# Changes to a nanobody against a Streptomyces monooxygenase

The target is antibiotic biosynthesis monooxygenase from Streptomyces sp. MNU77: MIIVAGTLTFPPERRDDFHAGFAPMRAATLAEPGCLEYAAYSDLESPGTFFVYERWADGSALAAHEASSHMKDFRATVRDLGVTAVLTRRFSCAPESTD

The starting nanobody is: QVQLVESGGGLVQAGGSLRLSCAASGFTVYYGIVAWYRQAPGKEREWVAAILVQLDITRYADSVKGRFTISRDNAKNTVYLQMNSLKPEDTAVYYCNVERMVAPGKIKTYWGQGTQVTVSA

The two are predicted to dock like this:
């Protein structure tokens, strides 16, 4: 199981535009095989910064996501919004116990 | 060990080209930001270009727009600065800088040793 998490930073005035652009990206991503979670949250102290949280079943699912047409579209969207930072990290983690 | 190694500097005539490389080992640059800075003798270090590596999004200082191109090779964990139409004013030591998240809210910064670029009139 893989977690990718981190921040995207935009000009603060583009906050609502990011929210609108993220909705279709999230919907398409949640439909992918092996996408377990995909979400973004506003930073309370930095209005142009969003925390992105992704959870993937395995590396193959994440690789397919990175190559997807909606990822390509999303890349163009965030570029047009004037993104200034993309700082994330990949974590490998054990599945949660059901006991 | 974590390392950043710059290469590709040298002496070139005005109007010439050089390609600088920043190769990282011990960590991936894919999830971070790679930037080039430069410092001429007696001047402050100035930002030149940056790439948001994961999304392949590039930015440039006004003084280099249209002449310099930053790019990535993810398989080699390397970022390049292609410098075309070089001017004597571009003479400087060029430094690679990497920012990466090491924990939520914690950014670690790495600097290379620098590579000399000298542009003769």
């Amino acid at each position: 199981m893989i977690i990718v998490a981190g921040t995207l930073t935009f000009p603060p005035e583009r906050r609502d535009d990011f929210h609108a652009g993220f909705a279709p990206m999230r919907a398409a991503t949640l439909a992918e095989p092996g996408c377990l979670e995909y979400a973004a949250y506003s930073d309370l102290e930095s209005p142009g910064t969003f925390f992105v949280y992704e959870r993937w079943a395995d590396g193959s699912a994440l690789a397919a996501h990175e190559a997807s047409s909606h990822m390509k579209d999303f890349r163009a969207t965030v570029r047009d919004l004037g993104v200034t930072a993309v700082l994330t990290r990949r974590f490998s983690c054990a599945p949660e116990s059901t006991d | 060990q974590v390392q950043l190694v710059e290469s590709g500097g040298g002496l070139v005539q005005a109007g010439g080209s050089l390609r600088l490389s920043c190769a990282a080992s011990g960590f991936t640059v894919y999830y971070g930001i790679v930037a080039w800075y430069r410092q001429a003798p007696g001047k402050e270090r100035e930002w030149v270009a940056a790439i948001l590596v994961q999304l392949d999004i590039t930015r440039y200082a006004d003084s280099v727009k249209g002449r310099f191109t930053i790019s990535r090779d993810n398989a080699k964990n390397t970022v390049y600065l292609q410098m075309n139409s070089l001017k004597p004013e571009d003479t400087a030591v060029y430094y690679c800088n990497v920012e990466r998240m090491v924990a939520p809210g914690k950014i670690k910064t790495y600097w290379g040793q620098g590579t000399q670029v000298t542009v003769s009139a």

The site centers on the target's T84–F91 strand, with neighboring strands and helical residues E66, R75 and R79 alongside. The binder's CDR1 pairs backbone to backbone with T88, CDR2 covers V83–V86, and CDR3 lies near G6, L87 and R89. Numbering runs sequentially along each chain, without an antibody scheme.

All structures and binding shifts here are computed, and none is confirmed by measurement. Each candidate changes the reference, the best design so far.

Candidate 1. G32→N + L52→V alters a CDR1 glycine that grazes the target's V86 and L87, and a CDR2 leucine resting on V83–V86. The mutant should bind far less avidly than the reference. No reliable pose emerges. Asparagine may crowd the strand or valine may cover too little of it, but their effects cannot be separated.

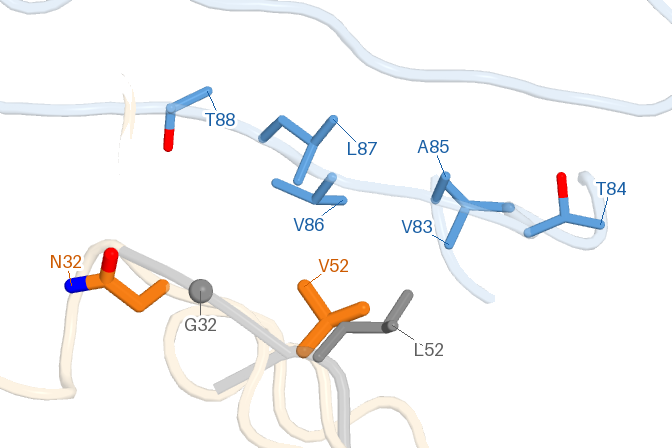
L52→V and G32→N beside target V83–T88, with old side chains gray, new ones orange and target residues blue. Only one of the repeated predictions is pictured each time, with dashes for its possible hydrogen bonds; a bond that most other predictions lack is treated as absent in the text.

Candidate 2. L55→R replaces a CDR2 leucine that packs against the target's V86 and hydrogen-bonds to R75 through its backbone. The predicted verdict is strongly unfavorable. The model cannot place the binder with confidence, plausibly because a positive charge suits neither nonpolar V86 nor positive R75.

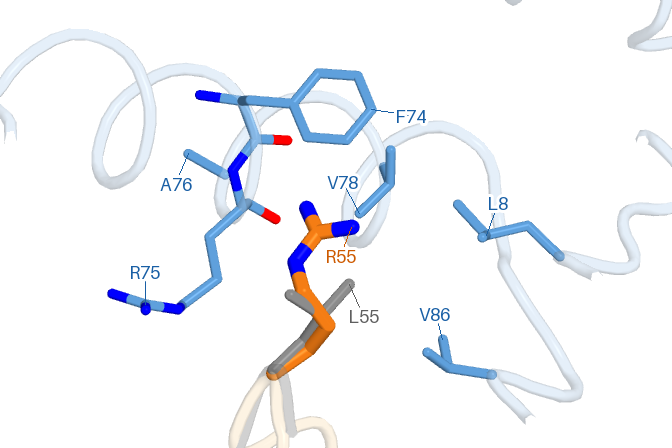
L55→R laid onto the earlier pose, near target R75, V78 and V86.

Candidate 3. L52→Y + L55→I + R100→S changes both CDR2 leucines over the target's V83–V86 and a CDR3 arginine close to the like-charged R89. The modelled complex is likely much looser, and its arrangement is uncertain. Any relief of repulsion may be outweighed by a poor fit of the larger or differently branched CDR2 residues.

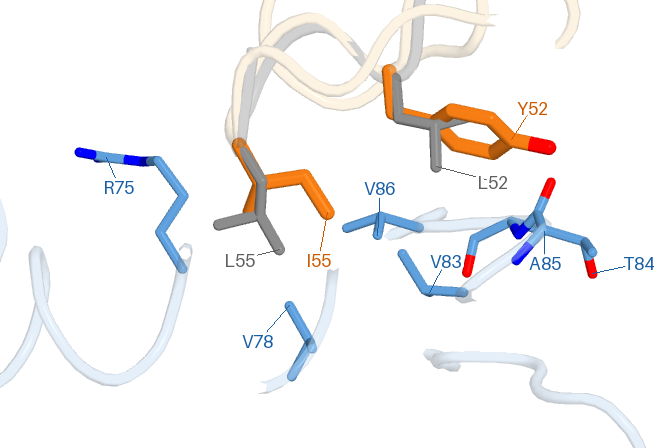
L52→Y and L55→I laid onto the earlier pose, near target R75 and V83–V86.

Candidate 4. D56→P changes a CDR2 aspartate that only brushes the target's R79. The computed effect on binding is very unfavorable, with no dependable pose. So slight a contact does not explain this. Proline may distort the loop by restricting its backbone and removing an amide hydrogen.

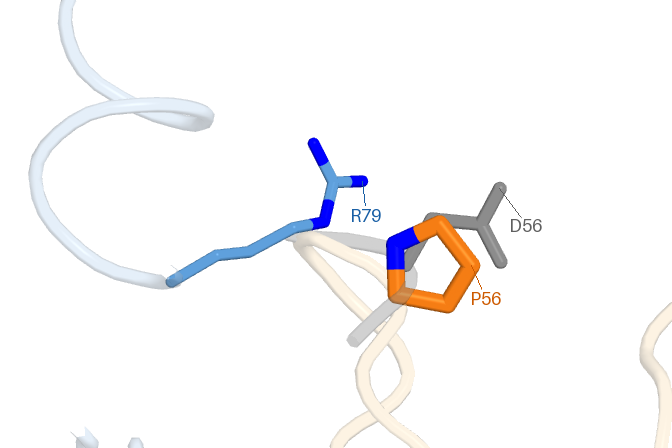
D56→P beside target R79.

Candidate 5. E99→K + M101→L + A103→G falls in CDR3, where M101 rests on the target's G6, E99 skims L87 and A103 skims R89. Introduce these and the prediction is improved binding, so all three enter the reference. L101 now packs against L87 and T88, while K99 and G103 remain peripheral. Binder R100 no longer sits close to R89 and L55 packs on R75, though binder R72 approaches that same positive residue. Better nonpolar fit may contribute, but no change is tested alone.

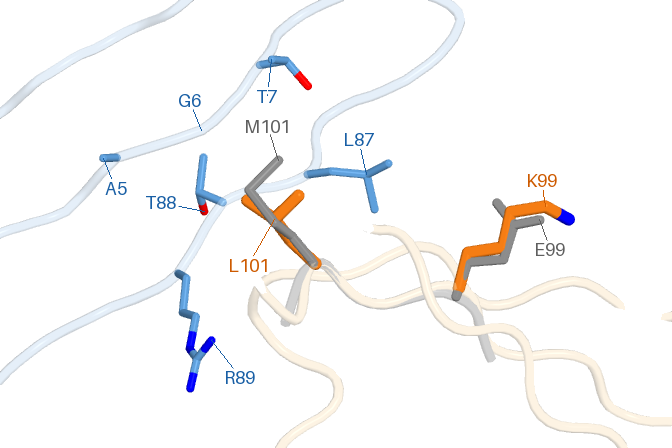
M101→L and E99→K near target G6, L87, T88 and R89.

Candidate 6. Y31→R + L52→I replaces the CDR1 tyrosine that lies along the target's T88–R90 and pairs with T88's backbone, plus the leucine on V83–V86. This mutant should bind more avidly and becomes the reference. R31 keeps those contacts, adding packing on V4, another hydrogen bond to T88 and a salt bridge with E66. I52 covers the same residues as leucine, and binder R72 is no longer close to R75. The salt bridge probably helps, despite R31's nearness to positive R90, although I52 may share the credit.

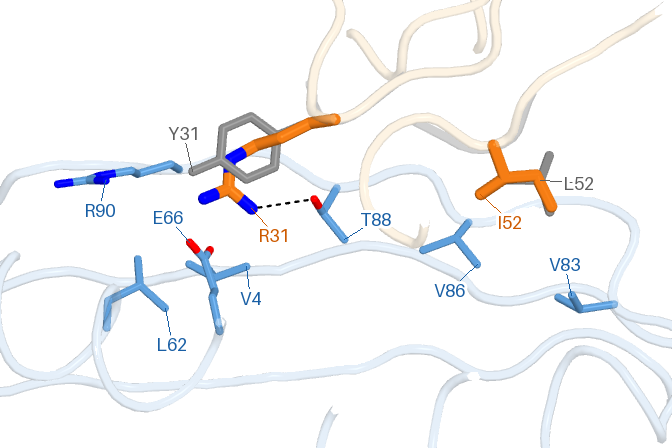
Y31→R and L52→I near target E66, V83, V86, T88 and R90.

Candidate 7. R31→Y + L55→P changes the binder's partner for E66 and its leucine beside R75 and V86. The predicted verdict is strongly unfavorable, and no convincing pose is found. Tyrosine cannot form the salt bridge, but it held a pose in the starting design, so proline's strain on CDR2 is a likely additional cause.

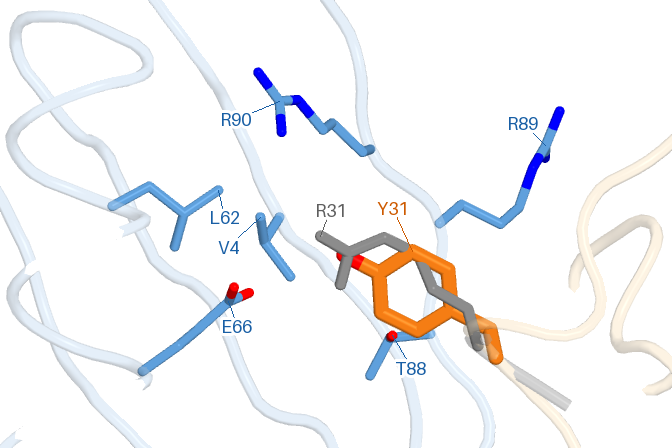
R31→Y laid onto the earlier pose, near target E66, T88 and R90.

Candidate 8. I33→R replaces a CDR1 isoleucine packed against the target's A85 and L87. The modelled complex is likely far looser, with no well-defined placement. These nonpolar residues presumably offer a long, charged side chain nothing to pair with.

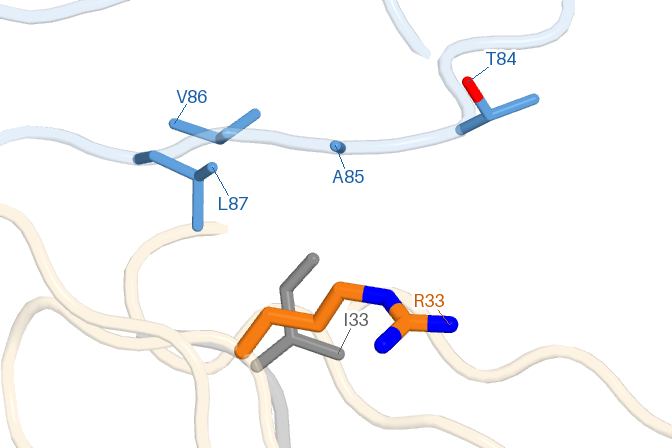
I33→R beside target T84–L87.

Candidate 9. Y30→S + R31→Y + K99→R changes both CDR1 residues touching the target's E66, along with the lysine at the edge of L87. The computed effect is very unfavorable, and the pose becomes unreliable. Giving up both the ring packing and the salt bridge at E66 probably hurts, while R99's part is unclear.

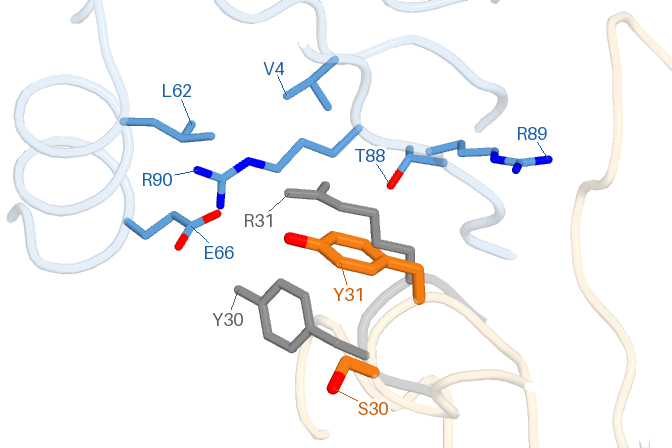
R31→Y and Y30→S near target E66 and T88–R90.

Candidate 10. Y30→S + R31→Y + L55→F changes the same pair at E66, together with the leucine by R75 and V86. Make these changes and a decline in binding is expected. S30 has no lasting contact, and Y31 retains only the T88 backbone bond and packing on R90. F55 spreads over the target's F74, R75, V78 and V86, while binder I57 and L101 lose contact with R75 and R89, respectively. A pose survives here, suggesting that this nonpolar patch accommodates a ring, though not enough to offset the losses.

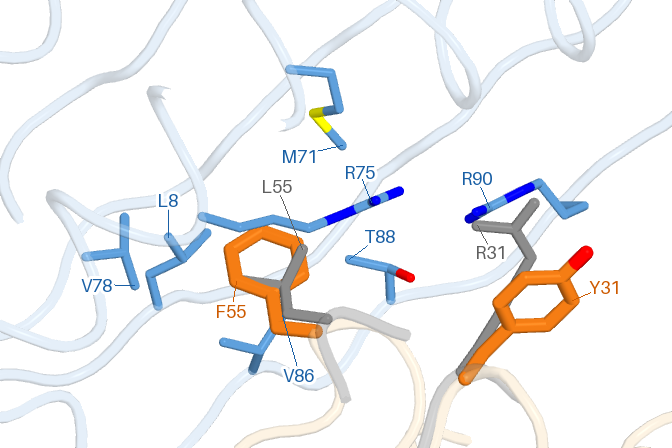
R31→Y and L55→F near target R75, V78, V86, T88 and R90.

Candidate 11. R31→Y + D56→Y replaces the arginine bridging to E66 and the aspartate whose backbone now hydrogen-bonds to the target's R75. The mutant should bind less avidly. Y31 still lies along T88–R90 and binder Y30 gains a hydrogen bond to E66, but Y56 merely grazes R75 and I52 loses T84. The likely cost is removing two charges that complement the target.

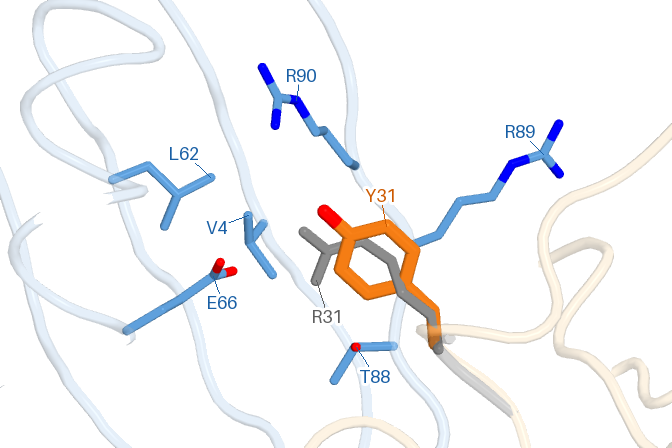
R31→Y near target V4, E66 and T88–R90.

Candidate 12. Y30→E replaces the CDR1 ring that rests against the target's E66. The predicted verdict is strongly unfavorable. E30 puts a negative charge next to E66, so this single change probably trades useful packing for repulsion.

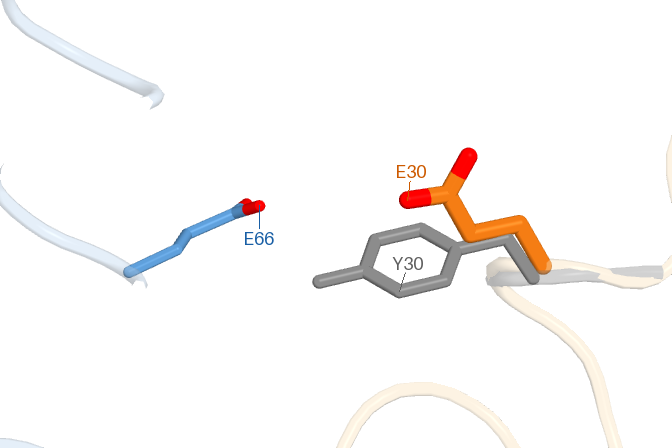
Y30→E beside target E66.

Candidate 13. I33→V + R100→S shortens the isoleucine on the target's A85 and L87 and an arginine that now just brushes L87. The modelled complex is likely much looser, without a trustworthy pose. Valine may underfill the contact, but S100 also appears in candidate 3, so either change could be responsible.

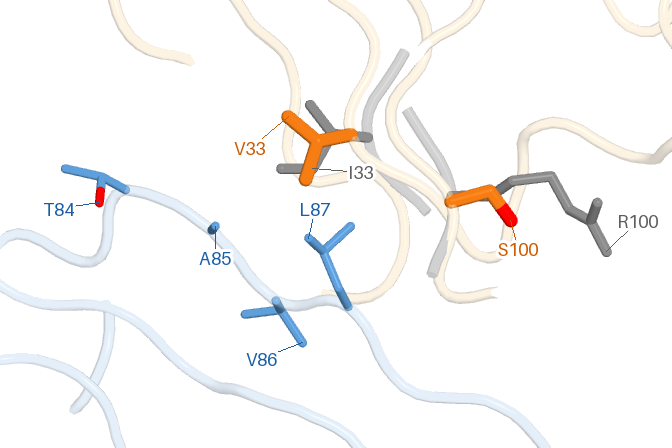
I33→V and R100→S with target T84–L87.

Candidate 14. L101→Q + G103→Q changes the CDR3 leucine on the target's L87 and R89 and the glycine skimming R89. The computed effect is unfavorable. Q101 packs on G6, T88 and R89 and hydrogen-bonds to L87's backbone, while Q103 only just reaches F91. Binder R100 moves back near R89, although R31 is no longer close to R90. The new polar bond may not repay the lost nonpolar packing on L87.

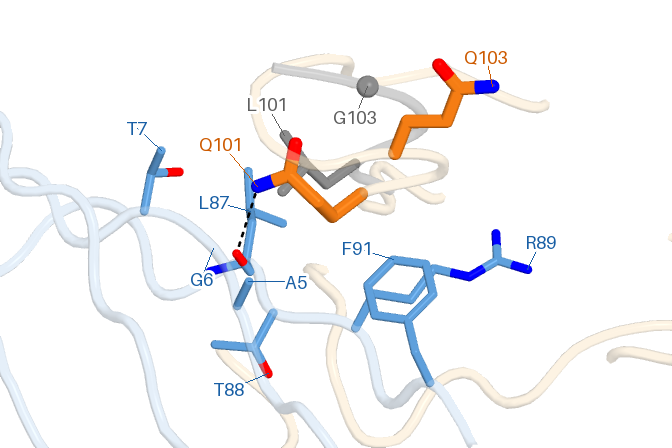
L101→Q and G103→Q near target G6, L87, R89 and F91.

Candidate 15. L55→K + L101→V replaces two binder leucines, one beside R75 and V86, the other on L87 and R89. Introduce both and the prediction is a steep decline in binding, with no settled pose. Lysine likely meets the same charge mismatch as arginine in candidate 2, and valine may be too short at 101.

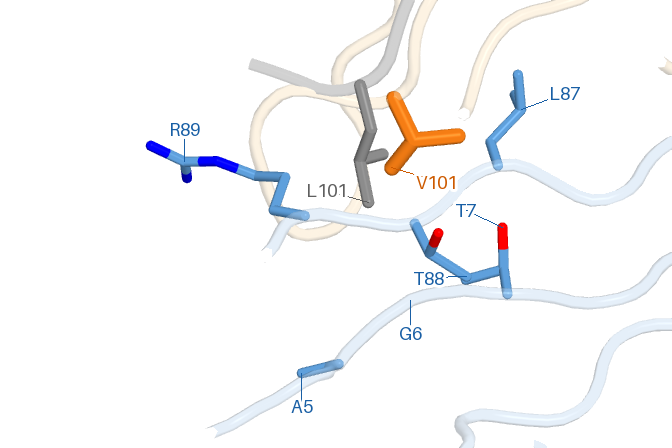
L101→V laid onto the earlier pose, near target G6 and L87–R89.

Candidate 16. P104→W changes a CDR3 proline with no consistent target contact. The mutant should bind more avidly and becomes the reference. W104 packs against the target's A5, F51, R89 and F91, while binder V102 loses its backbone hydrogen bond to R89. The large ring appears to cover a mostly nonpolar patch that proline left unused, outweighing the lost bond.

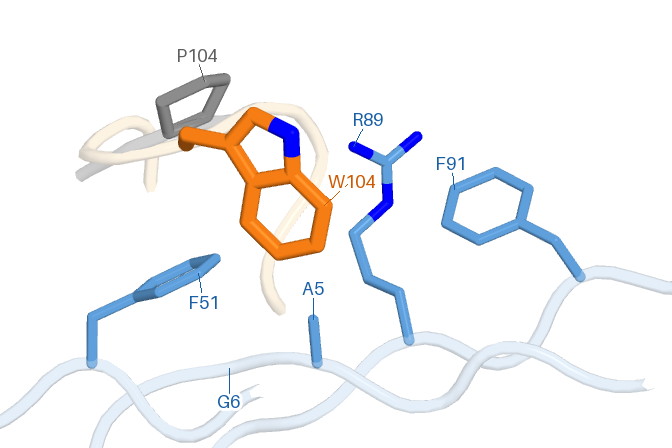
P104→W among target A5, G6, F51, R89 and F91.

The best design carries Y31→R + L52→I + E99→K + M101→L + A103→G + P104→W. It has a confidently modelled interface and is predicted to bind far better than the start: QVQLVESGGGLVQAGGSLRLSCAASGFTVYRGIVAWYRQAPGKEREWVAAIIVQLDITRYADSVKGRFTISRDNAKNTVYLQMNSLKPEDTAVYYCNVKRLVGWGKIKTYWGQGTQVTVSA

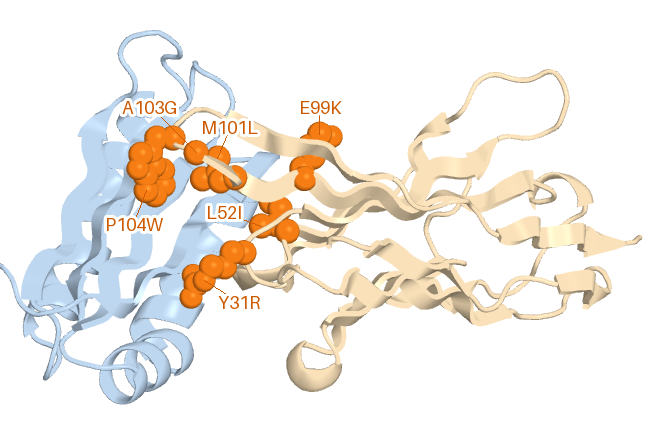
The final complex, with the target pale blue, the binder pale orange and side chains that differ from the start as orange spheres.

The predictions favor nonpolar cover along the target's V83–L87, supplied by binder I33, I52, L55, L101 and I107, with hydrogen bonds to T88 from binder residues 31 and Q54. At the target's E66, they favor tyrosine at binder position 30 and arginine at 31. The patch around A5, F51 and F91 suits a large aromatic at 104, the only gain traced to a single change. Near R75, they favor keeping binder L55 and D56, whose backbones both hydrogen-bond to it.

They argue against a negative charge at binder position 30, a positive charge at 33 or 55, and proline at 56. Proline at 55, valine at 33, 52 or 101, glutamine at 101 and serine at 100 also look risky, but each is tested only alongside other changes.